Target, a lipoate--protein ligase from the Stenosarchaea group: MKAESSVKVEDGKLVKAKIEYGNSIRDVEIRGDFFLEPPEALKQIQKKIKGLPTDTSQKEIAELLEDVEADFIGFSRESVAEAVTQAVEGGEE

Starting design, an 89-residue helical minibinder: DLNFLREFIEAGLENAEELAKNYEEFLFYFENYFEEIKERVKQIEDEEKQQSILSIFDTALEFLKRAGKSERAIKRMFEKIREIIQELQ

Predicted structure:
Amino acid sequence: MKAESSVKVEDGKLVKAKIEYGNSIRDVEIRGDFFLEPPEALKQIQKKIKGLPTDTSQKEIAELLEDVEADFIGFSRESVAEAVTQAVEGGEE
Amino acid sequence: DLNFLREFIEAGLENAEELAKNYEEFLFYFENYFEEIKERVKQIEDEEKQQSILSIFDTALEFLKRAGKSERAIKRMFEKIREIIQELQ
């Protein structure tokens, strides 16, 4: 299945998650009005989310992202986790 | 009527190398510019458009303070602002 979410974080900044999933998350793309330094860390974030059970909690996702060493500017690990879980929840039948 | 923002953005893109060389002066100028335009931006009737402009400038300022010292990083910042401003026209 494919789904997309948009999460507004504090101050109106936007984090979008576009996912493809079944029993697990097959693919994920994170975009938004934010900066990530170094920019290569985005692939690390997406890689950690890819393959997770589709019902992985927002808290568990955010905890996994603690291992990604990067400057999250305009968003947070929690923002990413929220966007992913909202995309899954909005796409569930 | 976002032409003043477009002019600011294009000047930044054209001069990104020099801005990187004078990063502290640029940071001061960027912060002051944002403060000066806030009243003008707050007069925009479309609240979503208004908030989008305030949000990207606020995020860009944070980026400059934390990570945006290279010419390439400064260009990426202005390109993101330009993209958002263009979507609001």

The site lies mostly on the target's strands and loops. It combines hydrophobic residues, including F35, I73 and the helical P39, with acidic D33, E37 and D71 and basic K8, K13 and R31.

All structures here are modeled, so every effect on binding is a prediction rather than a measurement. Each mutant is compared with the template, the best design so far. The first template is the starting design, which cannot be placed reliably on the target.

## Mutant 1: R76L

R76L, in binder helix 4, leaves predicted affinity about the same. Neither arginine nor leucine yields a dependable pose, so there are no contacts to compare.

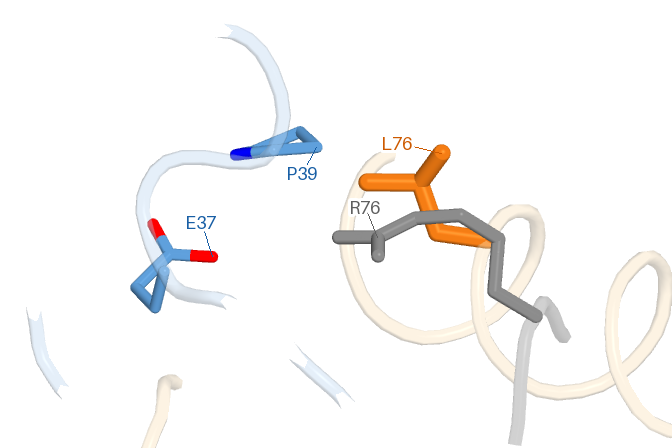
R76L with target E37 and P39, showing the old side chain in gray, the new one in orange and target residues in blue. Each close-up shows one of several predicted models, with close polar atoms joined by dashes; a bond that most other predictions lack is treated as absent in the text.

## Mutant 2: D58S and I84M

Pairing D58S in helix 3 with I84M in helix 4 has a neutral predicted effect. The binder's placement stays uncertain, and the template is unchanged.

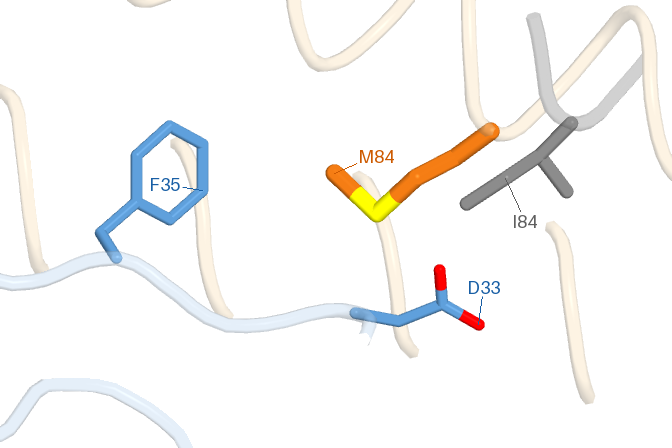
I84M with target D33 and F35.

## Mutant 3: T59N

T59N, in helix 3, is predicted to strengthen binding. A well-defined pose appears, in which binder N59 hydrogen-bonds to target K13 and the backbone of D33 while resting against K13 and F35.

Asparagine's amide reaches farther than threonine's hydroxyl and offers separate donor and acceptor groups, which may let it anchor the helix at these two polar partners. T59N enters the template.

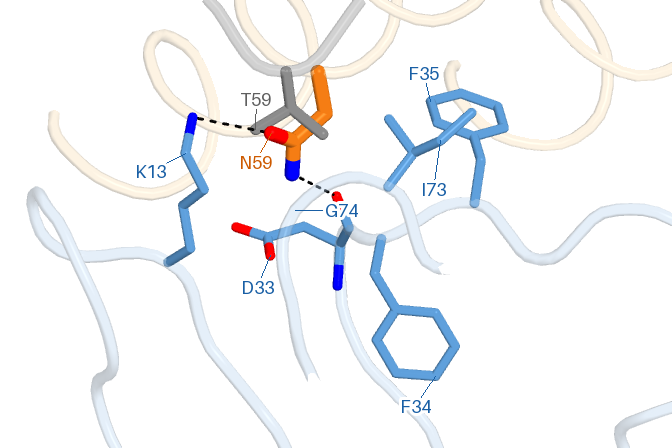
T59N with target K13, D33, F34, F35, I73 and G74.

## Mutant 4: E87W

E87W, in helix 4, is level with the template by the score. The glutamate's salt bridge to target R31 gives way to a glancing contact between tryptophan and target K16. The contacts do not show what offsets the lost bridge, and E87 stays.

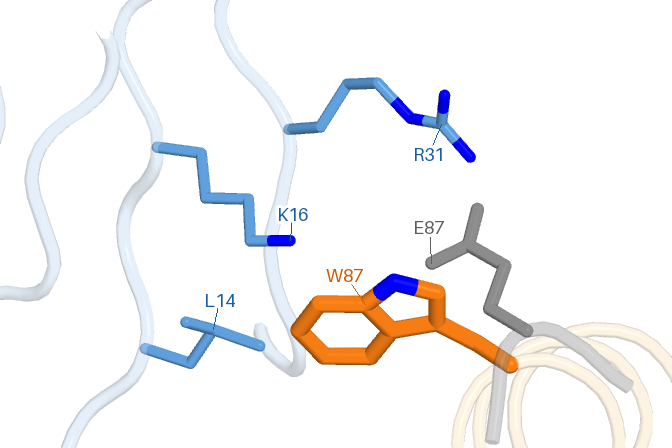
E87W with target L14, K16 and R31.

## Mutant 5: R76K and E87K

The calculation disfavors R76K with E87K, both in helix 4. In the template, R76 forms a salt bridge with target E37 and leans on P39, while binder E87 pairs with target R31. The mutant has no reliable pose and is dropped.

A positive charge facing R31 could be repulsive, but the two mutations cannot be judged separately.

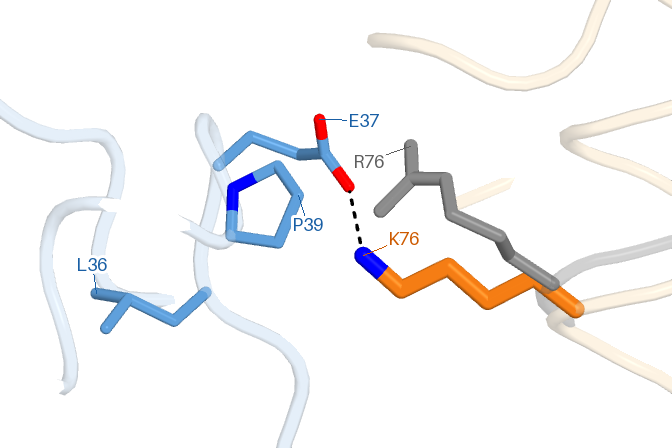
R76K with target L36, E37 and P39.

## Mutant 6: R76Y

With R76Y, predicted affinity is higher. Tyrosine gives up the salt bridge to target E37 but keeps the contact with P39, adds packing against F35 and hydrogen-bonds to the backbone of L36. Elsewhere, binder R72 takes over the bridge to E37, and binder K80 gains a hydrogen bond to the backbone of target F34.

An aromatic ring with a polar tip seems well suited to this hydrophobic patch bordered by accessible backbone. R76Y is carried forward.

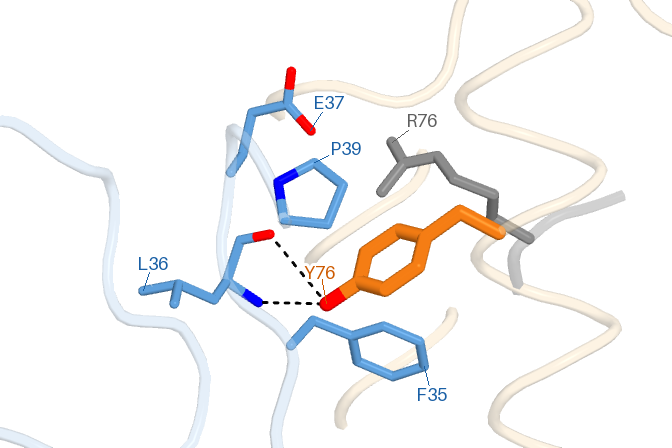
R76Y with target F35, L36, E37 and P39.

## Mutant 7: R66K

R66K, in helix 3, makes little difference to predicted binding. Arginine pairs with target D71 and lies against I73, whereas lysine holds no lasting contact. This suggests that the arginine's interactions contribute little net benefit. The template keeps R66.

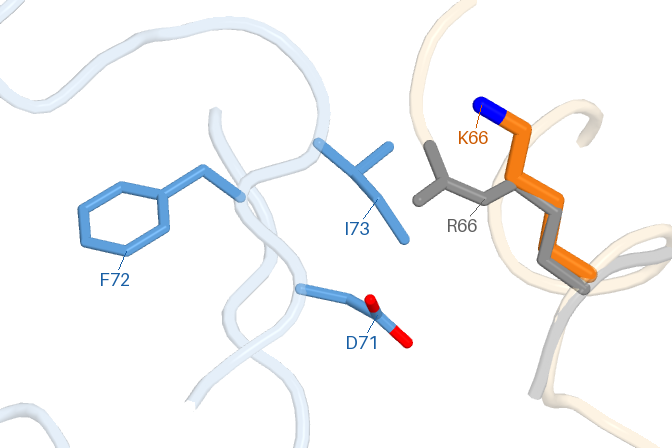
R66K with target D71, F72 and I73.

## Mutant 8: M77N and K80L

Together, M77N and K80L in helix 4 have a strongly negative predicted effect. Both original side chains pack against target F35, and K80 also hydrogen-bonds to the target backbone at G32 and F34. The mutant loses its defined pose and is set aside.

Asparagine offers F35 less nonpolar surface, and a leucine side chain cannot donate hydrogen bonds. Either loss, or both, could be responsible.

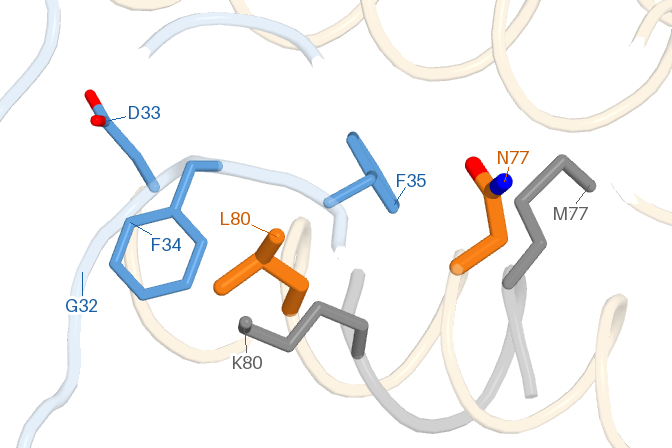
M77N and K80L with target G32, D33, F34 and F35.

## Mutant 9: N59R and R72Y

The mutant carrying N59R in helix 3 and R72Y in helix 4 is inferior by the score. Binder R59 keeps the hydrogen bond to the backbone of target D33 and extends its packing from K13 and F35 to I73 and G74. However, it replaces the hydrogen bond to K13 with a close approach of like charges.

Binder Y72 touches target P39 instead of bridging to E37. Two other links vanish: binder S55's hydrogen bond to target D33, and binder D58's salt bridge to target K13. The added packing apparently cannot repay these combined polar losses, and neither mutation is kept.

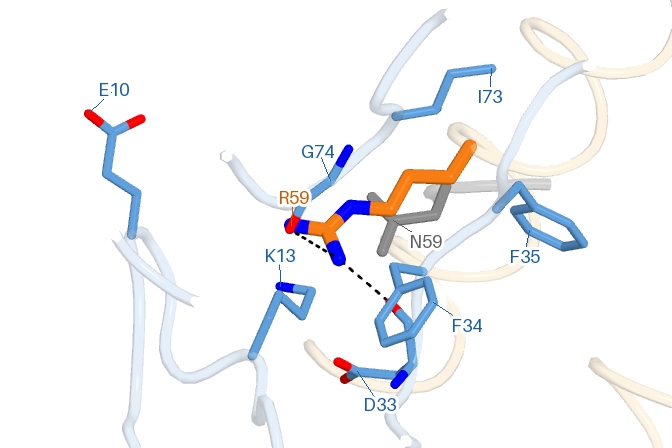
N59R with target E10, K13, D33, F34, F35, I73 and G74.

## Mutant 10: S55K and A60M

S55K with A60M, both in helix 3, is predicted to weaken binding greatly. In the template, S55 hydrogen-bonds to target D33 and A60 sits against target F35. The mutant cannot be placed with confidence and is discarded.

Both mutations put long side chains where small ones meet the target, so crowding is plausible, though neither is tested alone.

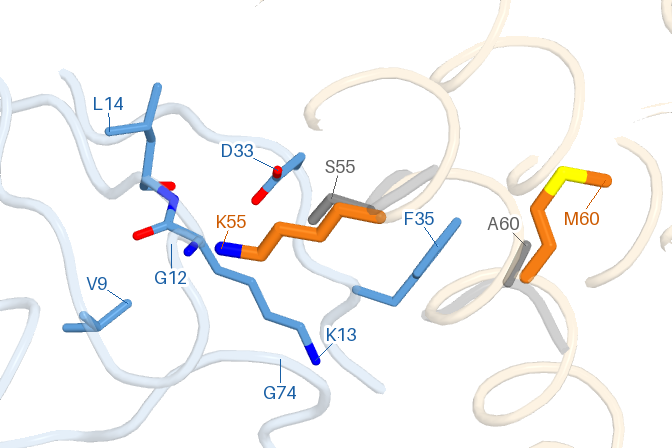
S55K and A60M laid onto the template's pose, with target residues including K13, D33 and F35.

## Mutant 11: E87L

Predicted affinity is lower with E87L. Leucine only grazes target R31, with which glutamate forms a salt bridge. Losing that pair may be the cost, but E87W loses it without penalty on an earlier template, so the explanation is incomplete. E87 remains.

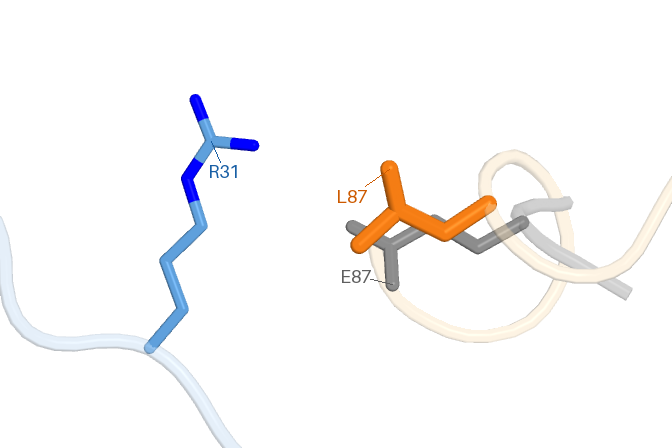
E87L with target R31.

## Mutant 12: Y76N

Y76N is disfavored by the calculation. Asparagine retains none of tyrosine's contacts with target F35, L36 and P39, and binder K80 loses its hydrogen bond to the backbone of target F34. The short amide probably lacks the reach and surface to cover this patch, and the template keeps Y76.

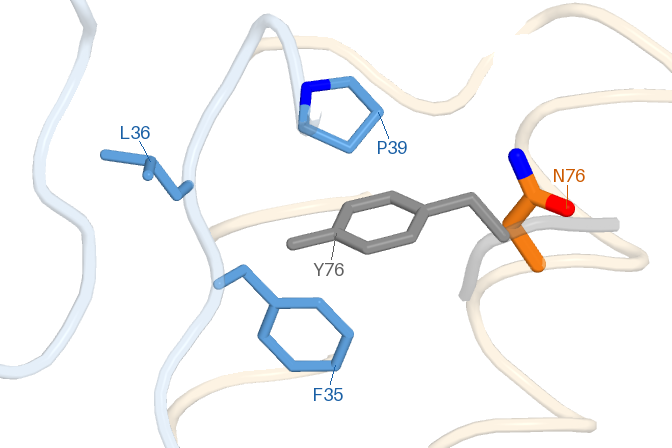
Y76N with target F35, L36 and P39.

## Mutant 13: E62I and K80Y

Combining E62I in helix 3 with K80Y in helix 4 gives far lower predicted affinity. In the template, E62 packs against target I73, and K80 engages target F35 and the backbone of G32 and F34. The mutant has no trustworthy pose and is rejected.

Both mutants that replace K80 fare very poorly. This hints that the lysine matters, but each carries a second mutation.

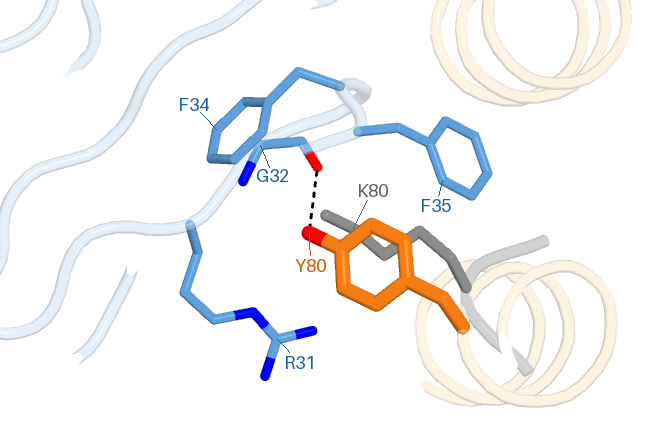
K80Y with target R31, G32, F34 and F35.

## Mutant 14: I56V

For I56V, in helix 3, the predicted effect is positive. Valine packs against target D33 and F35 just as isoleucine does, so the contacts do not explain the gain. A side chain one carbon smaller may simply fit more comfortably. I56V joins the template.

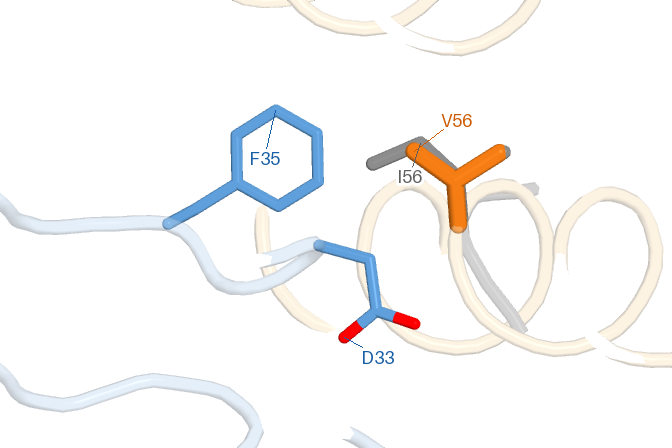
I56V with target D33 and F35.

## Mutant 15: E48D and A67Y

E48D and A67Y, toward opposite ends of helix 3, make a mutant that is superior by the score. Binder E48 has no persistent partner, whereas D48 forms a salt bridge with target K8. Binder Y67 preserves alanine's contact with target E37 and also reaches D71, packing against it and forming a hydrogen bond.

Both additions complement charged target residues, so either could contribute. The two are carried forward together.

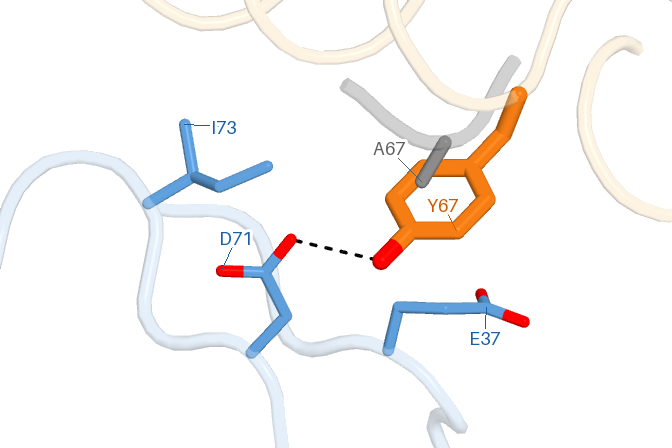
A67Y with target E37, D71 and I73.

## Mutant 16: R66K

On the updated template, R66K again leaves predicted affinity essentially unchanged. This time lysine maintains the salt bridge to target D71 and loses only the packing against I73. The outcome is thus similar with or without that bridge, and R66 stays.

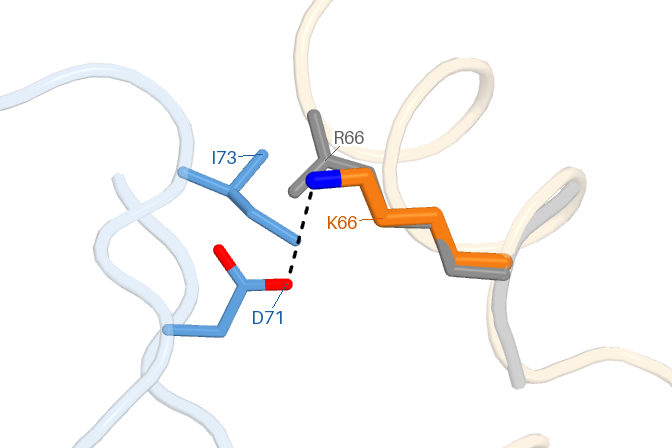
R66K with target D71 and I73.

## Mutant 17: I9V

The calculation is indifferent to I9V, in binder helix 1. Neither side chain makes sustained contact with the target, and the mutation is not adopted.

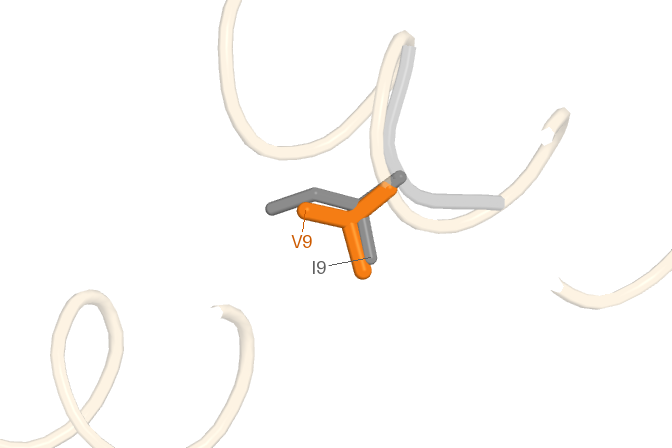
I9V, with no target residue near enough to be drawn.

## The resulting design

The best design is mutant 15, which carries E48D, I56V, T59N, A67Y and R76Y. It is far superior to the start by the score, and its interface is modeled with confidence.

Its sequence: DLNFLREFIEAGLENAEELAKNYEEFLFYFENYFEEIKERVKQIEDEDKQQSILSVFDNALEFLKRYGKSERAIKYMFEKIREIIQELQ

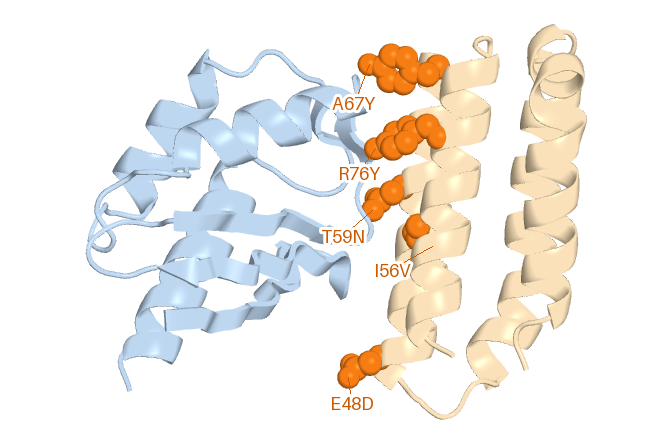
The whole complex, with the target in pale blue, the binder in pale orange and the side chains that differ from the start as orange spheres.

## What this target wants

The predictions favor a binder whose helices 3 and 4 surround target F35, using small side chains at V56 and A60 and larger ones at F63, Y76, M77 and K80. They also favor hydrogen bonds to the neighboring target backbone: asparagine at binder position 59 for D33, tyrosine at 76 for L36, and lysine at 80 for G32 and F34. Single mutations support V56, N59 and Y76, while the evidence for A60, M77 and K80 comes from pairs.

Around this center, the favored design matches the target's charges. Binder D48, D58 and E87 meet target K8, K13 and R31, and binder R72 meets target E37. Binder S55 and Y67 hydrogen-bond to target D33 and D71. Position 66 accepts arginine or lysine.

The calculation argues against shortening Y76 to asparagine or putting leucine at 87. Less conclusively, the paired mutations warn against long side chains at 55 and 60, replacing M77 or K80, and placing positive charge beside target K13 or R31.